Engineer: The target is a GST N-terminal domain-containing protein from Panagrolaimus, possibly just one domain of it, and the binder is a nanobody.

Target sequence: MPEYELLYLHLGIRATPIRLMLTYLGIPFKDTTFDRKKEWPLLKPSLPFGHCPVLVIDKTTKIAQTVAIMHFLAKEHGLEPEGNLNQAFAEMFAHQCQDAFMAIRPWIRII

Starting nanobody: QVQLQESGGGLVQAGGSLRLSCAASGRGLRVENMAWFRQTPGKEREFVAAIAWSGGKTLYADSVKGRLTISRGNAKNTVSLQMNVLKPDDTAVYYCAAAAILGTFLKTYWGQGTQVTVSS

Here is the predicted structure of the unmutated complex.
Amino acid sequence: MPEYELLYLHLGIRATPIRLMLTYLGIPFKDTTFDRKKEWPLLKPSLPFGHCPVLVIDKTTKIAQTVAIMHFLAKEHGLEPEGNLNQAFAEMFAHQCQDAFMAIRPWIRII
Amino acid sequence: QVQLQESGGGLVQAGGSLRLSCAASGRGLRVENMAWFRQTPGKEREFVAAIAWSGGKTLYADSVKGRLTISRGNAKNTVSLQMNVLKPDDTAVYYCAAAAILGTFLKTYWGQGTQVTVSS
Repeated sequence: MPEYELLYLHLGIRATPIRLMLTYLGIPFKDTTFDRKKEWPLLKPSLPFGHCPVLVIDKTTKIAQTVAIMHFLAKEHGLEPEGNLNQAFAEMFAHQCQDAFMAIRPWIRII
Repeated sequence: QVQLQESGGGLVQAGGSLRLSCAASGRGLRVENMAWFRQTPGKEREFVAAIAWSGGKTLYADSVKGRLTISRGNAKNTVSLQMNVLKPDDTAVYYCAAAAILGTFLKTYWGQGTQVTVSS
């Protein structure tokens, strides 16, 4: 079974669906968070598209984008629904959930 | 045991140049990124420049772009910071940092720092 490490910022919430999925599947992973000011600039040049979350597979391969990571894990671990239409519906709902996370970010930061 | 060793600090007049170097060592160490940060007394440590080991992509703080250049050195796990047109405001302790894997998962490592002093 591959080694997984999830890279994310200490205060971010967009990695939550990935953490829940890995936990639900019972898949061990290293949850690595880093400080936005003190550590993030050091890491940013080597990340795909310069953004997190990032899933690191076997210490080498990096996949970015929350929905892409979830799709990979679903396919790898038997959660992908059968049939093209059902898979399209799953992607549709995942993107809608991601849009909802983006819509609530300002509310989380109002303090 | 990961060690980061800075060198090249010192005293220089305003408008002058200085080149800092840093080497990361450790058996089995795989460096992903290296960077320079700096700190003046009473202030938080601030980012200066970073470089990805593979591909050489760089990132600079706005306050230093055009004057400071980070590059990979010729020796293994070595980076340099070329500092040109130095200003008194560049006076600080400069810290080398690395994001690297040593047998497990990614960690950040810090050097002890080297003093750069720019006089008028």

Where is the site?

Analyst: Numbering each chain sequentially, it covers the target's helical stretch from Pro41 to Ser46, strand residues including Glu5, Lys30 and Lys62, and loop residues such as Glu39 and Lys59. All structures and outcomes here are computed, and none has experimental confirmation.

Engineer: The starting nanobody is the current lead. Is G55T with K57D likely to hurt the interaction?

Analyst: No, it probably stays about the same. In CDR2, position 55 makes no lasting contact either way, and Asp57 only grazes the target's Pro45, where lysine rested. That contact seems dispensable.

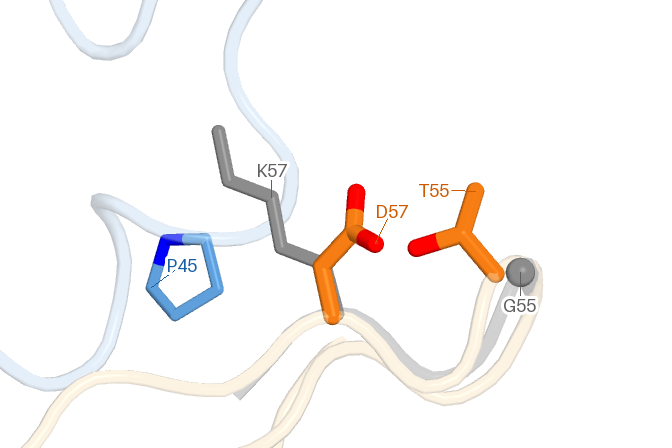
K57D and G55T near the target's Pro45, with old side chains gray, new ones orange and target residues blue. Dashes in these pictures mark polar contacts in a single prediction; the text goes by what most predictions agree on, which may be fewer bonds.

Engineer: Is binding better after A52N with L106Q, or not?

Analyst: Not. It's predicted to be far worse, with no reliable placement. The binder's Ala52 sat against the target's Pro45 and Ser46, while Leu106 brushed Glu5, Thr32 and Leu43. Polar amides may suit those spots poorly, but either could be responsible.

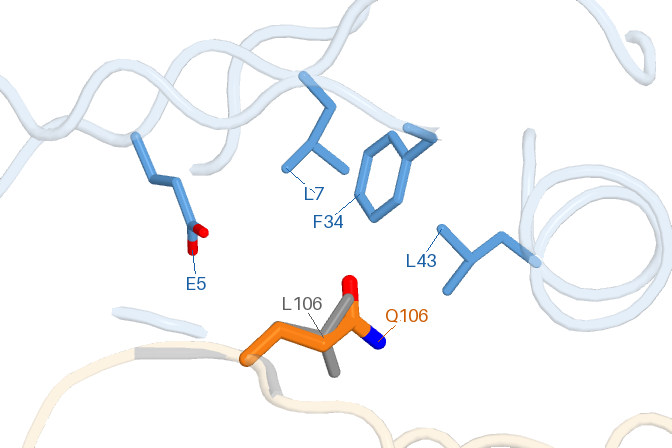
L106Q with the target's Glu5, Leu7, Phe34 and Leu43.

Engineer: Quick check on N33V with A35H: gain, loss or wash?

Analyst: A large predicted loss, with no trustworthy pose. The binder's Asn33, in CDR1, hydrogen-bonded to the target's Leu42 backbone and Ser46, which valine's side chain cannot do. Histidine may also crowd Leu42, where Ala35 fitted.

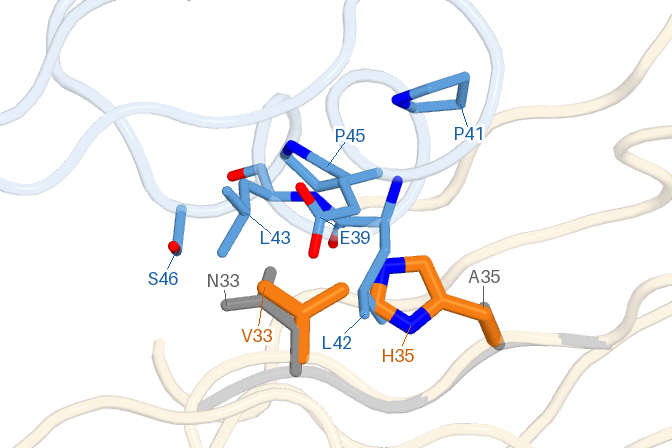
N33V and A35H overlaid on the earlier pose, by the target's Glu39, Pro41, Leu42, Leu43, Pro45 and Ser46.

Engineer: Imagine the current lead with only K57R and F105R. How would affinity compare?

Analyst: Lower predicted affinity, and an uncertain placement. The binder's Lys57 touched the target's Pro45, and Phe105, in CDR3, lay against Glu5 and Lys30. Arginine keeps the charge at 57, so I suspect the lost ring more.

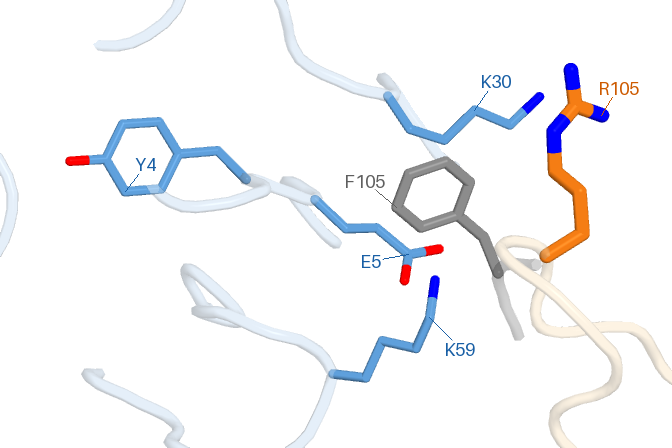
F105R overlaid on the earlier pose, by the target's Tyr4, Glu5, Lys30 and Lys59.

Engineer: Sort I51V with F105R: stronger, weaker or no change.

Analyst: Much weaker in the prediction, again without a dependable pose. The binder's Ile51 hardly reached the target's Pro45. Both F105R variants lose, suggesting the target's strands favor an aromatic ring, though neither isolates it.

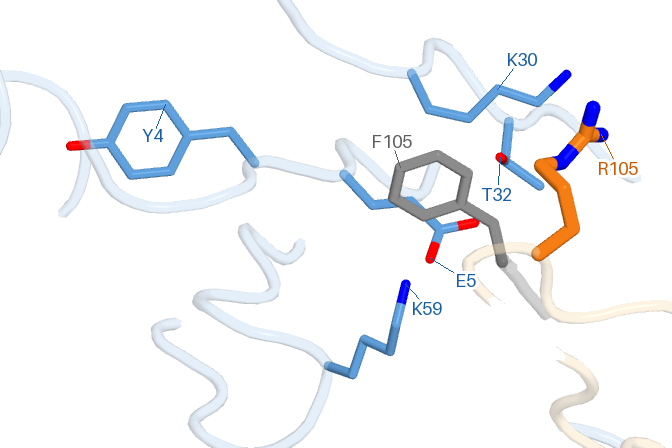
F105R overlaid on the earlier pose, by the target's Tyr4, Glu5, Lys30, Thr32 and Lys59.

Engineer: Any binding penalty from N33M with K57R?

Analyst: Yes, a large predicted penalty, and the placement is unresolved. Methionine, like valine, cannot replace the binder's Asn33 hydrogen bonds to the target's helix. That may be the cause, but K57R also appears in another losing variant.

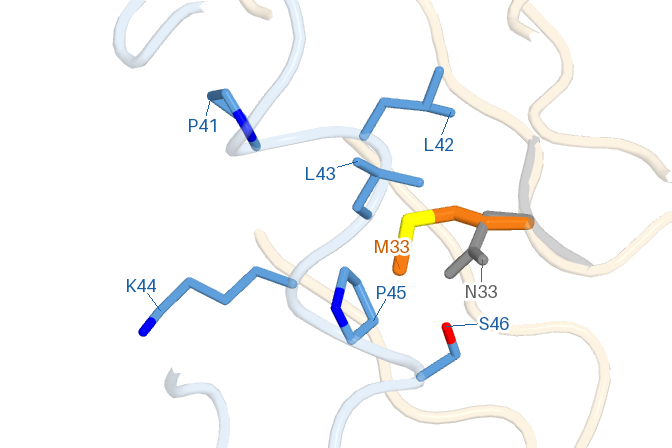
N33M overlaid on the earlier pose, by the target's Pro41 through Ser46.

Engineer: Is K57F with A99I likely to hurt?

Analyst: Yes, it likely hurts badly, and no convincing pose emerges. The binder's Ala99, in CDR3, nestled against the target's Leu42, where branched isoleucine may not fit. A ring beside Pro45 could contribute too.

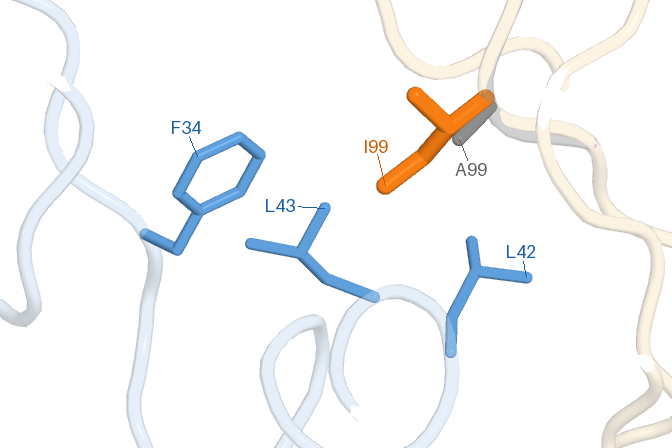
A99I with the target's Phe34, Leu42 and Leu43.

Engineer: Is binding better after A52L with A99S?

Analyst: No, it's expected to be far worse, with the pose in doubt. Both binder alanines met the target's helix. Leucine may fit awkwardly against Pro45 and Ser46, or serine's hydroxyl may be unwelcome beside greasy Leu42.

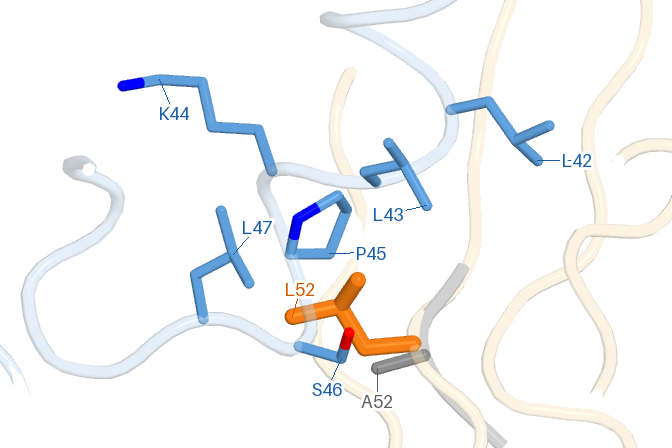
A52L overlaid on the earlier pose, by the target's Leu42 through Leu47.

Engineer: R30Y with A52Q: gain, loss or wash?

Analyst: A predicted wash. The binder's Tyr30 gives up arginine's hydrogen bond to the target's Lys59 backbone. Gln52 keeps the Pro45 and Ser46 contacts, and the binder's Phe37 now reaches Leu42. So size alone is no bar at 52.

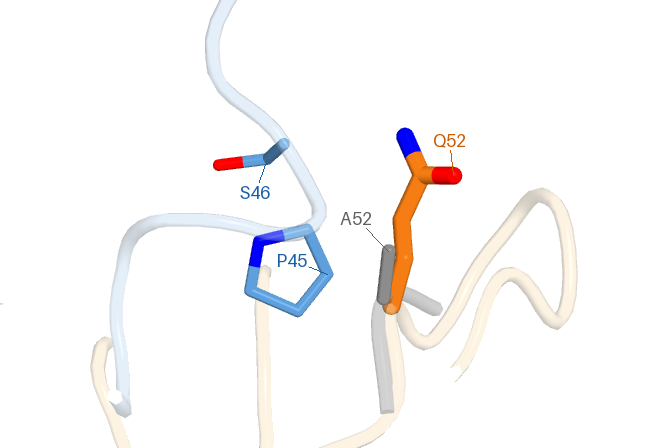
A52Q with the target's Pro45 and Ser46.

Engineer: How would affinity compare with K57L and L106K?

Analyst: Far lower in the model, with no credible placement. The binder's Lys57 met the target's Pro45, and Leu106 skimmed Glu5, Thr32 and Leu43. Both polar replacements at 106 appear in losing variants, hinting that it should stay hydrophobic.

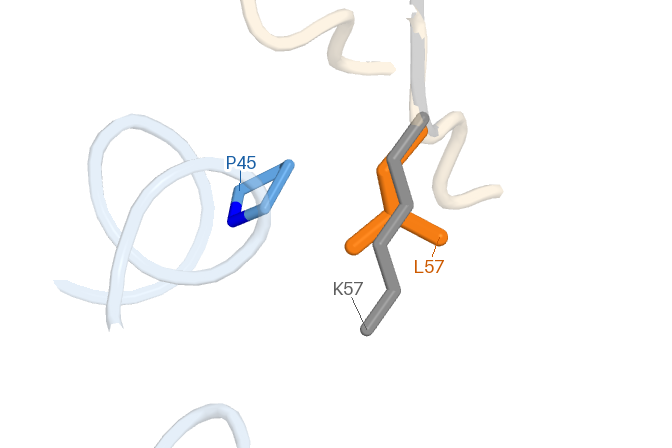
K57L overlaid on the earlier pose, by the target's Pro45.

Engineer: Sort N33S with W53I: stronger, weaker or no change.

Analyst: Stronger, as predicted affinity goes, so this becomes the current lead. The binder's Ser33 keeps the contact and backbone hydrogen bond with the target's Leu42 but drops the bond to Ser46. Position 53 has no stable contact before or after. The binder's Phe37 gains Leu42, and Leu106 gains Phe34. A smaller donor may let the nanobody settle closer, though W53I could act indirectly.

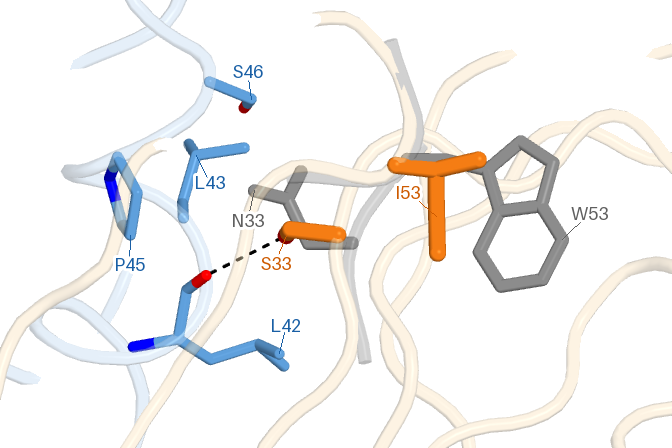
N33S and W53I with the target's Leu42, Leu43, Pro45 and Ser46.

Engineer: Any penalty from S33N with A52S?

Analyst: Yes, a predicted penalty. The binder's Asn33 regains its bond to the target's Ser46 and adds the Leu43 backbone, while Ser52 keeps alanine's contacts. The contacts don't explain the drop, but extra hydrogen bonds evidently guarantee nothing.

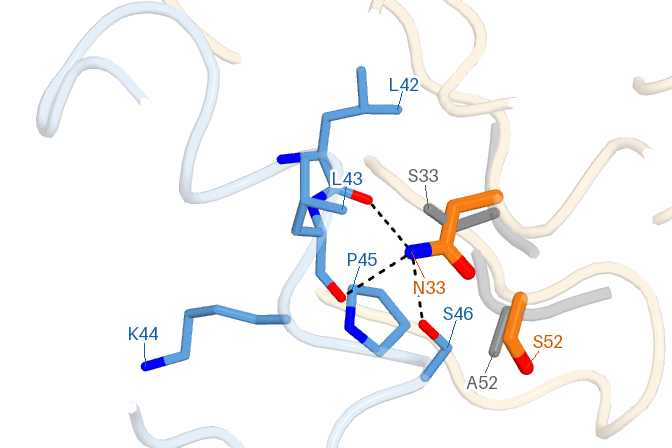
S33N and A52S with the target's Leu42 through Ser46.

Engineer: Is S33A with G103S likely to hurt?

Analyst: Yes, it likely hurts a lot. The binder's Ala33 still touches the target's Leu42 but loses the backbone hydrogen bond, and Thr108 slips off Leu42. Position 103 only grazes the target's Lys59 either way, so the missing hydroxyl is the likelier cause.

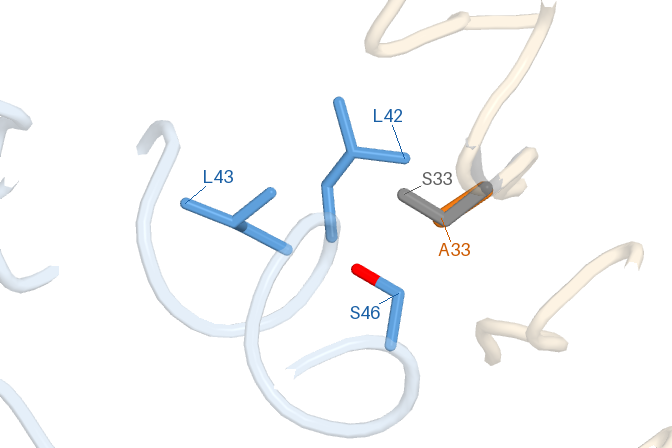
S33A with the target's Leu42, Leu43 and Ser46.

Engineer: Is binding better after A97V with G103R?

Analyst: No, it's modelled as worse. The binder's Val97 meets the target's Leu42 as alanine did, and Arg103's backbone bonds to Lys59. But the binder's Phe37 loses Leu42 and Lys57 loses Pro45, perhaps because added bulk shifts the fit.

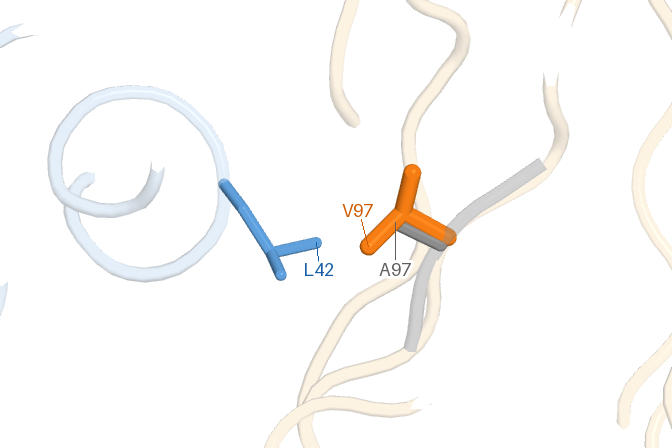
A97V with the target's Leu42.

Engineer: L59I with T108Y: gain, loss or wash?

Analyst: A predicted loss. The binder's Ile59 adds the target's Pro45 to its Pro41 and Lys44 contacts. Tyr108 still meets Phe34, Glu39 and Leu42 but lacks threonine's hydrogen bond to Glu39. The binder's Phe37 and Leu106 also lose Leu42 and Leu7 respectively, so the ring may be too large.

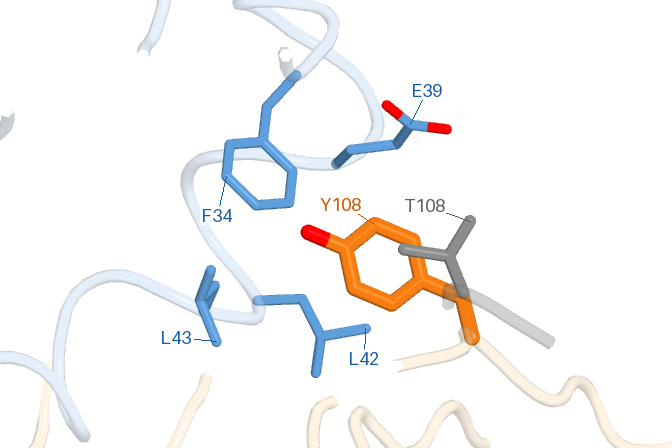
T108Y with the target's Phe34, Glu39, Leu42 and Leu43.

Engineer: How would affinity compare with E32D and F105W?

Analyst: Higher predicted affinity, making this the current lead. The binder's shorter Asp32 keeps the salt bridge to the target's Lys62. Trp105 retains Glu5 and Lys30 and extends to Glu3. A broader ring plausibly covers those long side chains better, though either mutation could supply the gain.

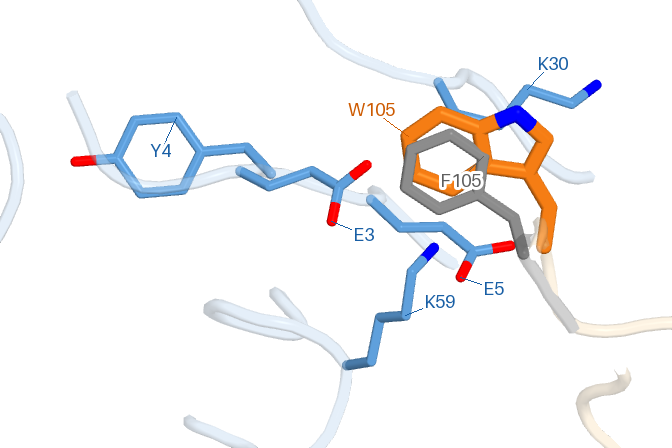
F105W with the target's Glu3, Tyr4, Glu5, Lys30 and Lys59.

Engineer: Which design is best overall?

Analyst: That one, carrying E32D, N33S, W53I and F105W. It's predicted to bind far better than the start, with moderate confidence in its interface.

Final nanobody: QVQLQESGGGLVQAGGSLRLSCAASGRGLRVDSMAWFRQTPGKEREFVAAIAISGGKTLYADSVKGRLTISRGNAKNTVSLQMNVLKPDDTAVYYCAAAAILGTWLKTYWGQGTQVTVSS

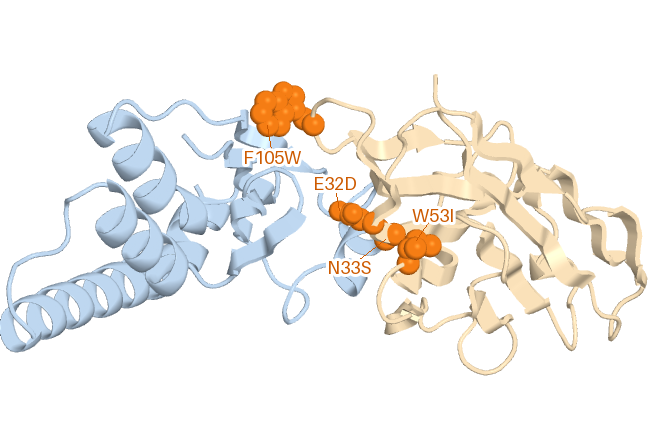
The whole final complex, with the target pale blue, the binder pale orange and side chains that differ from the start as orange spheres.

Engineer: What does this target want from a binder?

Analyst: The predictions favor a close fit around the target's Leu42: alanines at binder positions 35, 97 and 99, a serine at 33 bonding to its backbone, and a threonine at 108 that also bonds to Glu39. The binder's Phe47, Ala50, Ala52 and Leu59 cover the helix around Pro41 and Pro45.

Along the target's strands, they favor a broad aromatic at binder position 105, leucine at 106 against Leu7 and Phe34, and an acid at 32 facing Lys62.

They disfavor nonpolar side chains at 33, extra bulk around Leu42, arginine at 105 and polar residues at 106. Mutations come in pairs throughout, so each single-position preference remains an inference.